# Mutational analysis of a nanobody against a sigma-70 region 4 domain

A surface that mixes exposed hydrocarbon with charge poses a difficult problem for a binder, which must cover the nonpolar side chains without stripping water from charges it cannot compensate. The largely helical site studied here, on a bacterial RNA polymerase sigma factor 70 region 4 type 2 domain-containing protein, was of this kind, with leucine, phenylalanine and methionine lying among many acidic residues and a few basic ones.

Target sequence: MSAVIASEAARARMMMEQLPEKQRLAIAFRIDEGMSFREVGEMIGSSESAARVNYFHGIRRLRDLME

Starting nanobody (VHH) sequence: DVQLVESGGGLVQAGGSLRLSCAASGFTVSDAAMYWGRQAPGKGREWVSGILAIGGHKAYASSVKGRFTISRDNAKNTLYLQMNNLKPEDTALYYCVKYLDFYDPPSESSSGFFYWGQGTQVTVSS

Numbering is sequential along each chain and follows no antibody scheme. All structures and changes in binding were computed, and none was checked by experiment.

In the starting model, the binder's CDR3 lay along the target from Arg13 to Asp32, CDR2 reached Glu42 to Gly45, and CDR1 and the framework covered Leu25, Phe29, Glu33 and Met35. Each round was compared with the parent, the best design up to that point.

## 1. F113L

F113L was predicted to destabilize the complex. In CDR3, Phe113 had rested against target Met16 and Ala28 while its backbone hydrogen-bonded to Asp32. The variant could not be placed reliably on the target, but leucine may have been too small to replace the broad aromatic face. Phenylalanine was retained.

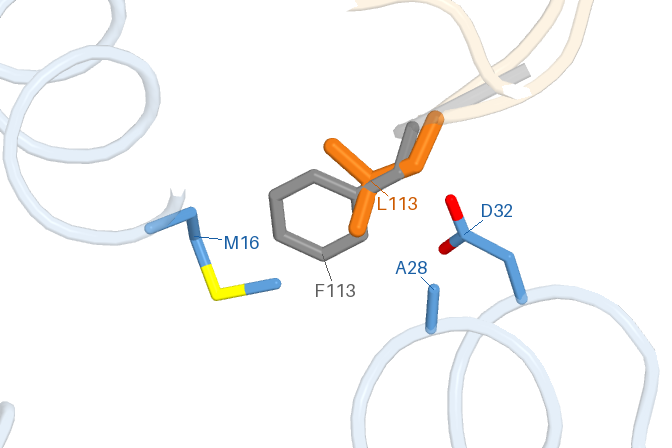
F113L beside target Met16, Ala28 and Asp32, with the old side chain in gray, the new one in orange and target residues in blue. Each close-up shows one of several predicted models, with close polar atoms joined by dashes; only those that persist from model to model count as bonds in the text.

## 2. D104Y

D104Y gave a poorer predicted binder and was discarded. Asp104 of CDR3 had hydrogen-bonded to target Arg13 through its backbone, which tyrosine could in principle also do. With no dependable model of the variant, the cause remained unclear, although a bulky ring might have altered the loop's shape.

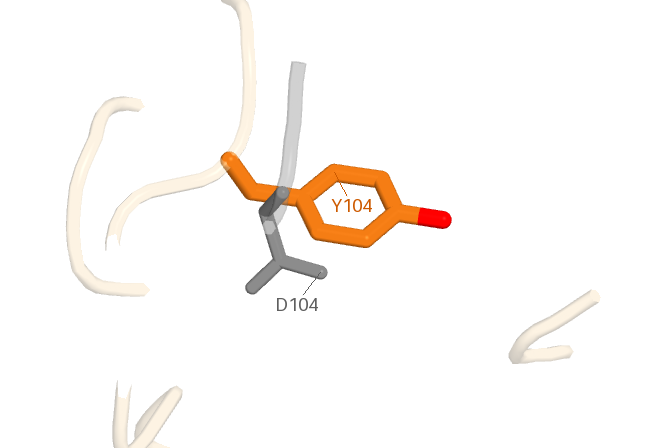
D104Y, with no target residue near enough to be drawn.

## 3. F114K

F114K was expected to reduce affinity. The CDR3 ring had covered target Ala28, Phe29 and Asp32, and no convincing binding mode emerged for the lysine variant. Any attraction to nearby acids presumably failed to repay the loss of nonpolar packing, and the parent stood.

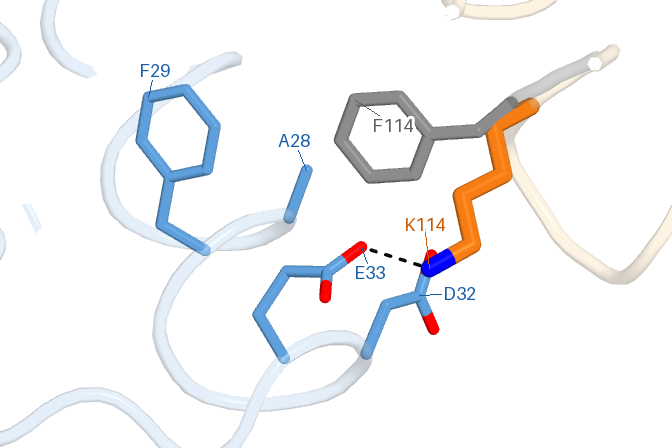
F114K near target Ala28, Phe29, Asp32 and Glu33.

## 4. H57Y/F102Y

Together, H57Y/F102Y were predicted to be harmful, and neither was kept. His57 in CDR2 had hydrogen-bonded to the backbone of target Glu42 and touched Gly45, while Phe102 in CDR3 lay against Met14. Both side chains grew, but the variant's position was uncertain, and this round could not apportion the loss.

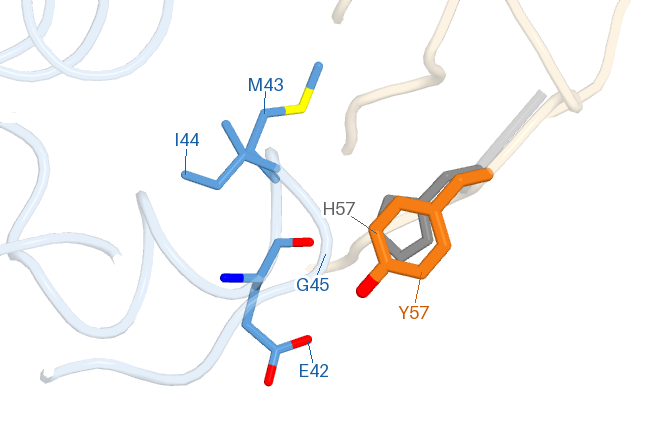
H57Y, overlaid on the parent's pose, with target Glu42, Met43, Ile44 and Gly45.

## 5. I54D/P105K

I54D/P105K was expected to enhance affinity and became the parent. Neither Ile54 in CDR2 nor Pro105 in CDR3 had touched the target consistently. Lys105 likewise made no lasting contact, and Asp54 approached the like charge of target Glu21. Elsewhere, binder Tyr35 gained packing against target Met43. These contacts did not readily explain the gain, which could not be credited to either mutation alone.

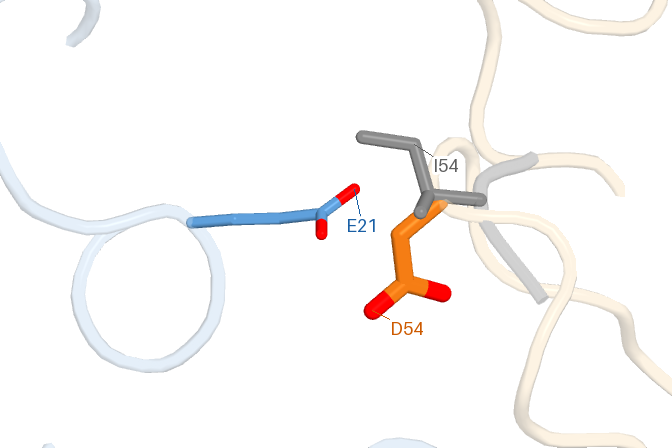
I54D beside target Glu21.

## 6. Y99F

Y99F was predicted to destabilize the complex and was dropped. Tyr99 of CDR3 had packed against target Arg24, Leu25 and Ala28 and hydrogen-bonded to Glu17. Phenylalanine preserved that packing and reached Met16, but lost the hydrogen bond. New contacts from binder Leu52, Asp54 and Phe102 did not compensate, suggesting that the hydroxyl mattered as a partner for the target's carboxylate.

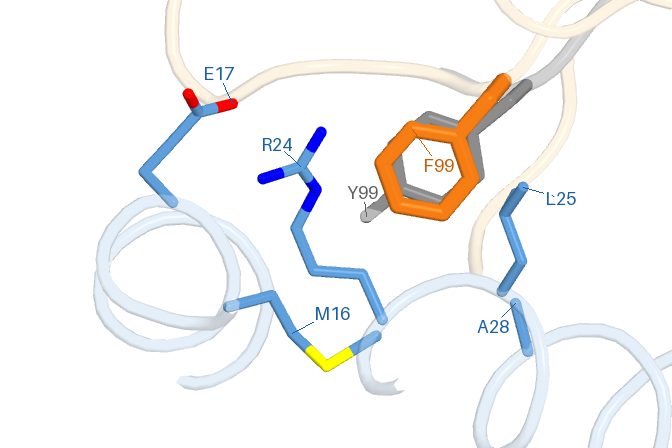
Y99F among target Met16, Glu17, Arg24, Leu25 and Ala28.

## 7. F102M

F102M was predicted to be harmless but offered no advantage, so phenylalanine stayed. The ring had spanned target Arg13, Met14 and Glu17, whereas methionine touched only Glu17. The additional coverage evidently contributed little.

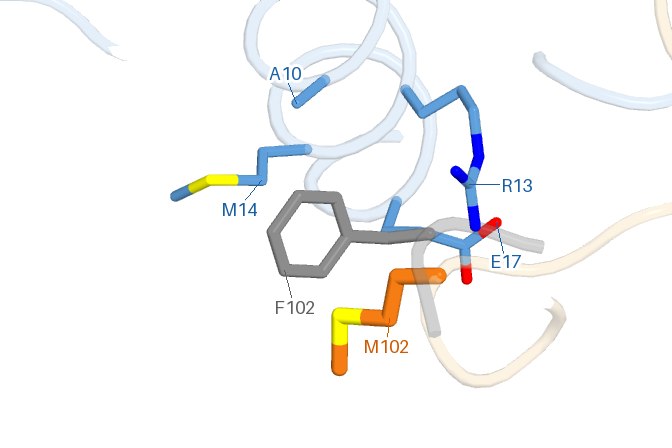
F102M near target Ala10, Arg13, Met14 and Glu17.

## 8. Y99T/L100Q

Y99T/L100Q produced a far poorer predicted binder and was rejected. These CDR3 mutations removed the tyrosine that linked target Glu17 to the Leu25 patch and made polar the leucine that lay against Arg13. No reliable complex was obtained. Threonine was probably too short to replace either the ring or its distant hydroxyl, although the glutamine may have shared responsibility.

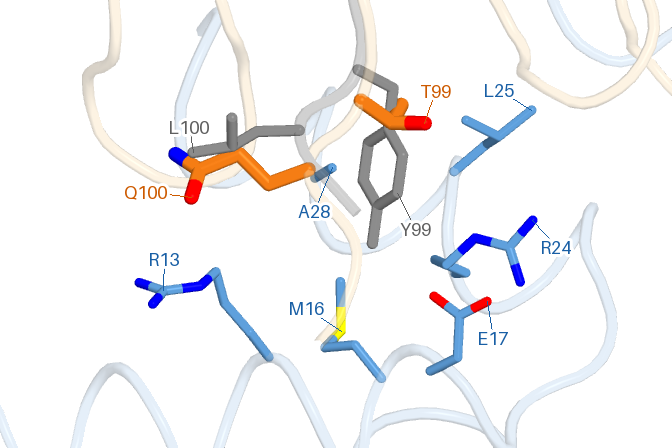
Y99T/L100Q with target Arg13, Met16, Glu17, Arg24, Leu25 and Ala28.

## 9. D101S

D101S was expected to enhance affinity greatly and was carried forward. Asp101 of CDR3 had only grazed target Arg13 and Glu17, whereas serine settled against Glu17. The backbone of binder Leu100 gained a hydrogen bond to target Arg13, and binder Asp54 gained packing and a backbone hydrogen bond with Glu21. A small, neutral side chain plausibly relieved repulsion from Glu17 and let the loop seat more closely.

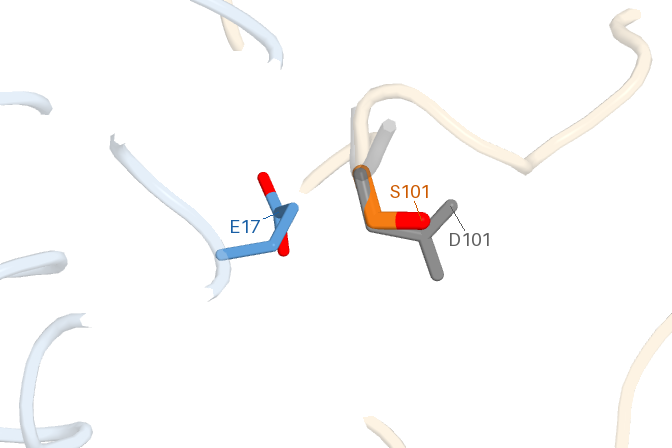
D101S beside target Glu17.

## 10. A53L

A53L left predicted affinity essentially unchanged and was not adopted. In CDR2, the backbone hydrogen bond from Ala53 to target Glu21 gave way to leucine packing. Neighboring binder Asp54 lost its contacts with Glu21, including the unfavorable approach of like charges, so gains and losses may have cancelled.

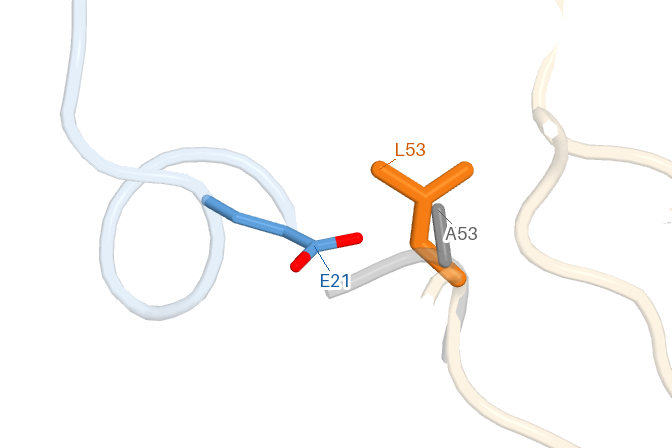
A53L beside target Glu21.

## 11. F102Y

F102Y alone was predicted to be neutral, and the parent was kept. Tyrosine retained the packing against target Arg13, Met14 and Glu17 and the backbone hydrogen bond to Glu17, while also reaching Ala10. This tolerance pointed to H57Y as the likelier liability in round 4, although the parent had since changed.

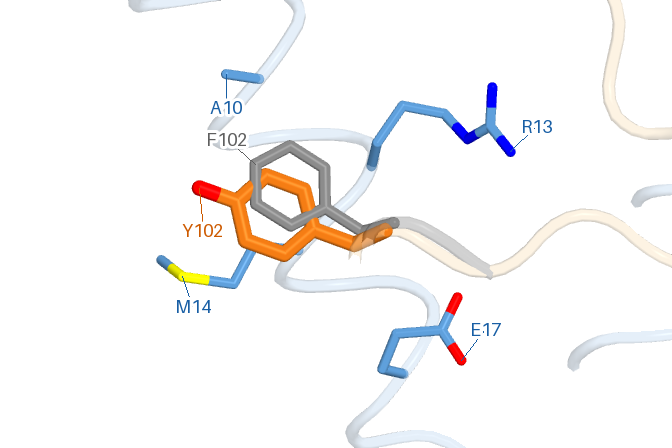
F102Y with target Ala10, Arg13, Met14 and Glu17.

## 12. D54E/G112A

The combination D54E/G112A was expected to reduce affinity and was set aside. Glu54 reproduced the contacts of aspartate with target Glu21, repulsion included. In CDR3, Ala112 kept the glycine's backbone hydrogen bond to target Arg13, and both its backbone and binder Ser111 gained bonds to Asp32. The contacts thus left the loss unexplained. A longer acid or a stiffer loop could have been responsible.

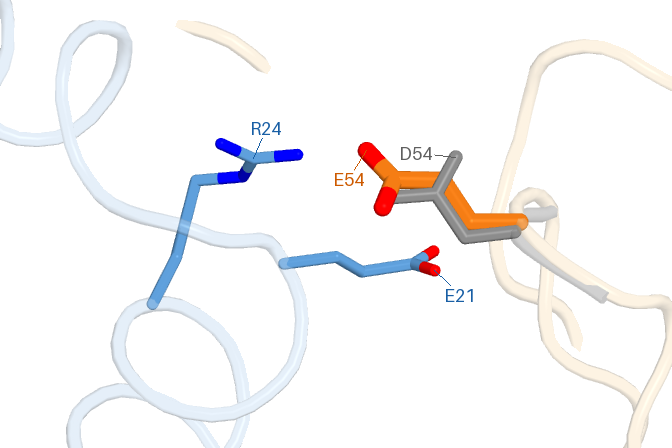
D54E near target Glu21 and Arg24.

## 13. Y103R/F114Q

Y103R/F114Q was predicted to be severely harmful and went no further. Tyr103 of CDR3 had leaned on target Glu17, and Phe114 had covered Ala28, Phe29, Asp32 and Glu33. The variant had no trustworthy bound arrangement. The result agreed with round 3 in suggesting that position 114 needed a nonpolar side chain, but the arginine's share was unknown.

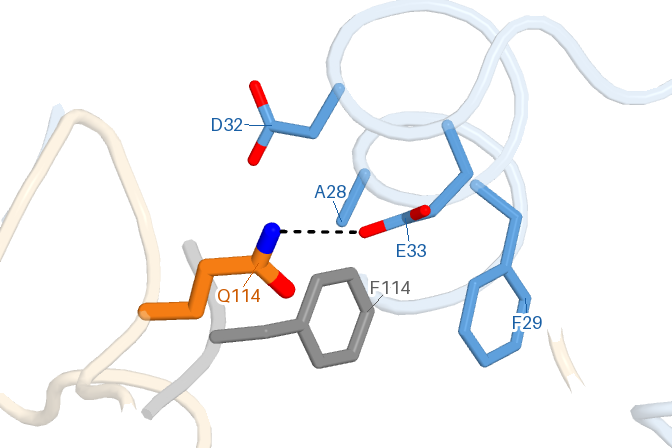
F114Q near target Ala28, Phe29, Asp32 and Glu33.

## 14. A53N/F113Y

With A53N/F113Y, the predicted stability of the complex scarcely moved, and the parent remained. Tyr113 reproduced the phenylalanine's packing against target Arg13, Met16, Ala28, Ile31 and Asp32, along with its backbone hydrogen bond. Asn53 only brushed target Glu21, and binder positions 53 and 54 lost their hydrogen bonds to it, while binder Ala59 and Lys65 engaged Glu42. Set against F113L, this suggested that an aromatic ring was what position 113 required.

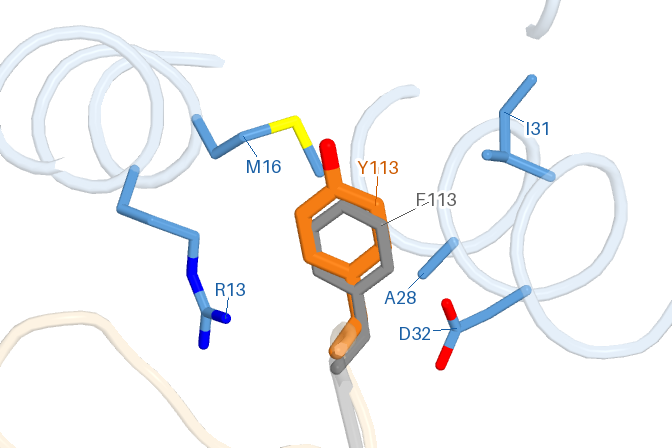
F113Y among target Arg13, Met16, Ala28, Ile31 and Asp32.

## 15. S101R

S101R was expected to reduce affinity sharply, so serine was retained. Arginine kept the packing against target Glu17 and added a salt bridge to it, but also approached the positive Arg24. Binder Tyr35 lost contact with target Met43, and binder Asp54 its packing and hydrogen bond with Glu21, while framework contacts formed with target Glu39 and Glu42. Bulk and repulsion probably shifted the binder. With target charges of both signs nearby, position 101 appeared to suit neither an acid nor a large base.

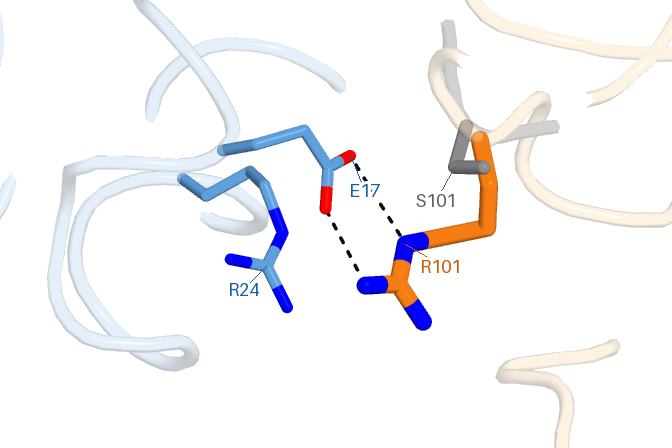
S101R with target Glu17 and Arg24.

## 16. H57T

H57T yielded a better predicted binder, which became the parent. Histidine had hydrogen-bonded to the backbone of target Glu42 and Gly45 and packed against Ile44 and Gly45, whereas threonine made only glancing contact. Binder Tyr35 exchanged its hydrogen bond to target Glu33 for one to the Met43 backbone. Binder Trp47 left Glu42, took over the bond to Glu33 and packed against Phe29, while binder Phe114 lost contact with Asp32. The smaller side chain may have allowed this rearrangement, a reading consistent with the outcome for the tyrosine-containing variant in round 4.

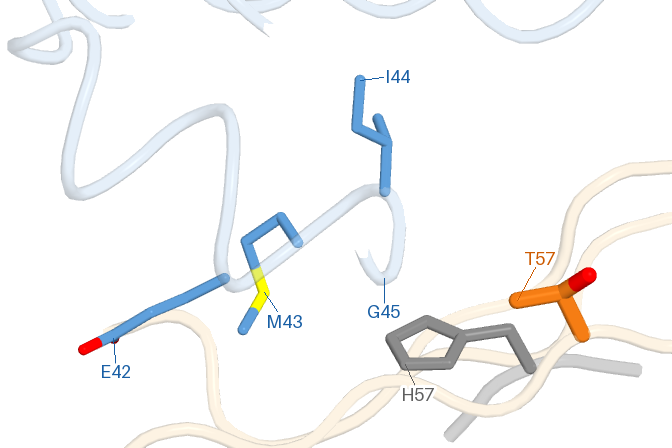
H57T near target Glu42, Met43, Ile44 and Gly45.

## 17. F102Y

On the new parent, F102Y was again predicted to make little difference and was not kept. Tyrosine maintained packing against target Arg13 and Met14 and the backbone hydrogen bond to Glu17, but no longer packed against Glu17. The added hydroxyl apparently found no useful partner.

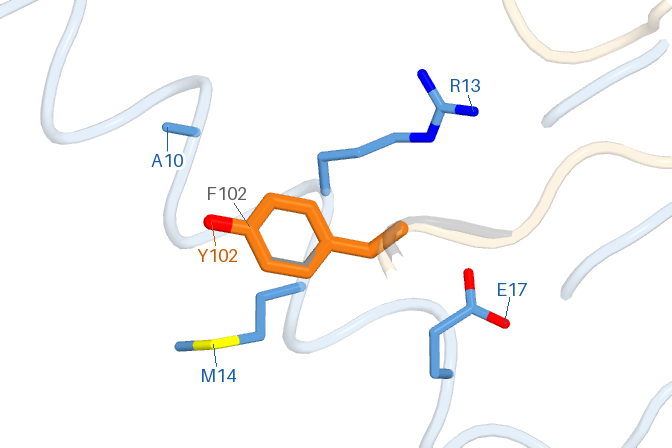
F102Y near target Ala10, Arg13, Met14 and Glu17.

## What the predictions favor at this site

The best design carried I54D/H57T/D101S/P105K. It was a far better predicted binder than the starting nanobody, and its interface was modelled with confidence.

Final sequence: DVQLVESGGGLVQAGGSLRLSCAASGFTVSDAAMYWGRQAPGKGREWVSGILADGGTKAYASSVKGRFTISRDNAKNTLYLQMNNLKPEDTALYYCVKYLSFYDKPSESSSGFFYWGQGTQVTVSS

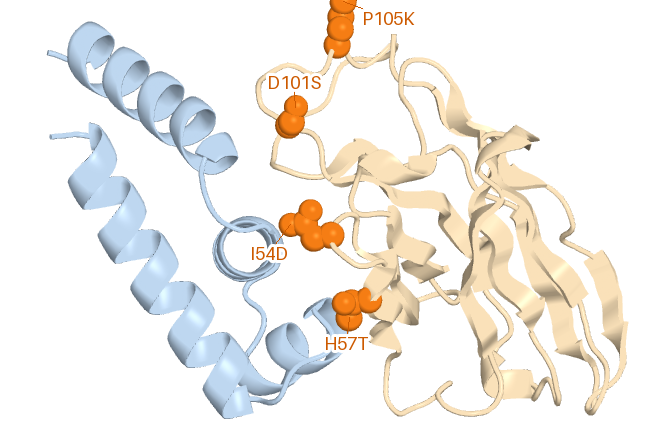
The final complex, with the target in pale blue, the binder in pale orange and side chains that differ from the start as orange spheres.

The predictions favored an aromatic core in CDR3: tyrosine at 99 to cover target Leu25 and Ala28 while bonding to Glu17, an aromatic ring at 113 over Met16 and Ile31, and phenylalanine at 114 against Phe29. Binder Tyr35, Trp47 and Leu52, which were never varied, extended this cover toward target Met43 and Ile44. Hydrogen bonds from the binder's backbone served target Arg13, Glu17, Glu21 and Asp32.

Beside this core, small uncharged polar residues were preferred, with serine at binder position 101 and threonine at 57. Position 102 accepted phenylalanine, tyrosine or methionine, and 53 also appeared tolerant. Asp54 and Lys105 were supported only as a pair.

The predictions argued against removing the Tyr99 hydroxyl, shrinking the ring at 113, placing polar residues at 114 or charged ones at 101, and introducing tyrosine at 104 or, less certainly, at 57. On this mixed surface, an added salt bridge or hydrogen bond did not by itself raise predicted affinity, and the modelled fit of the whole interface appeared to matter more.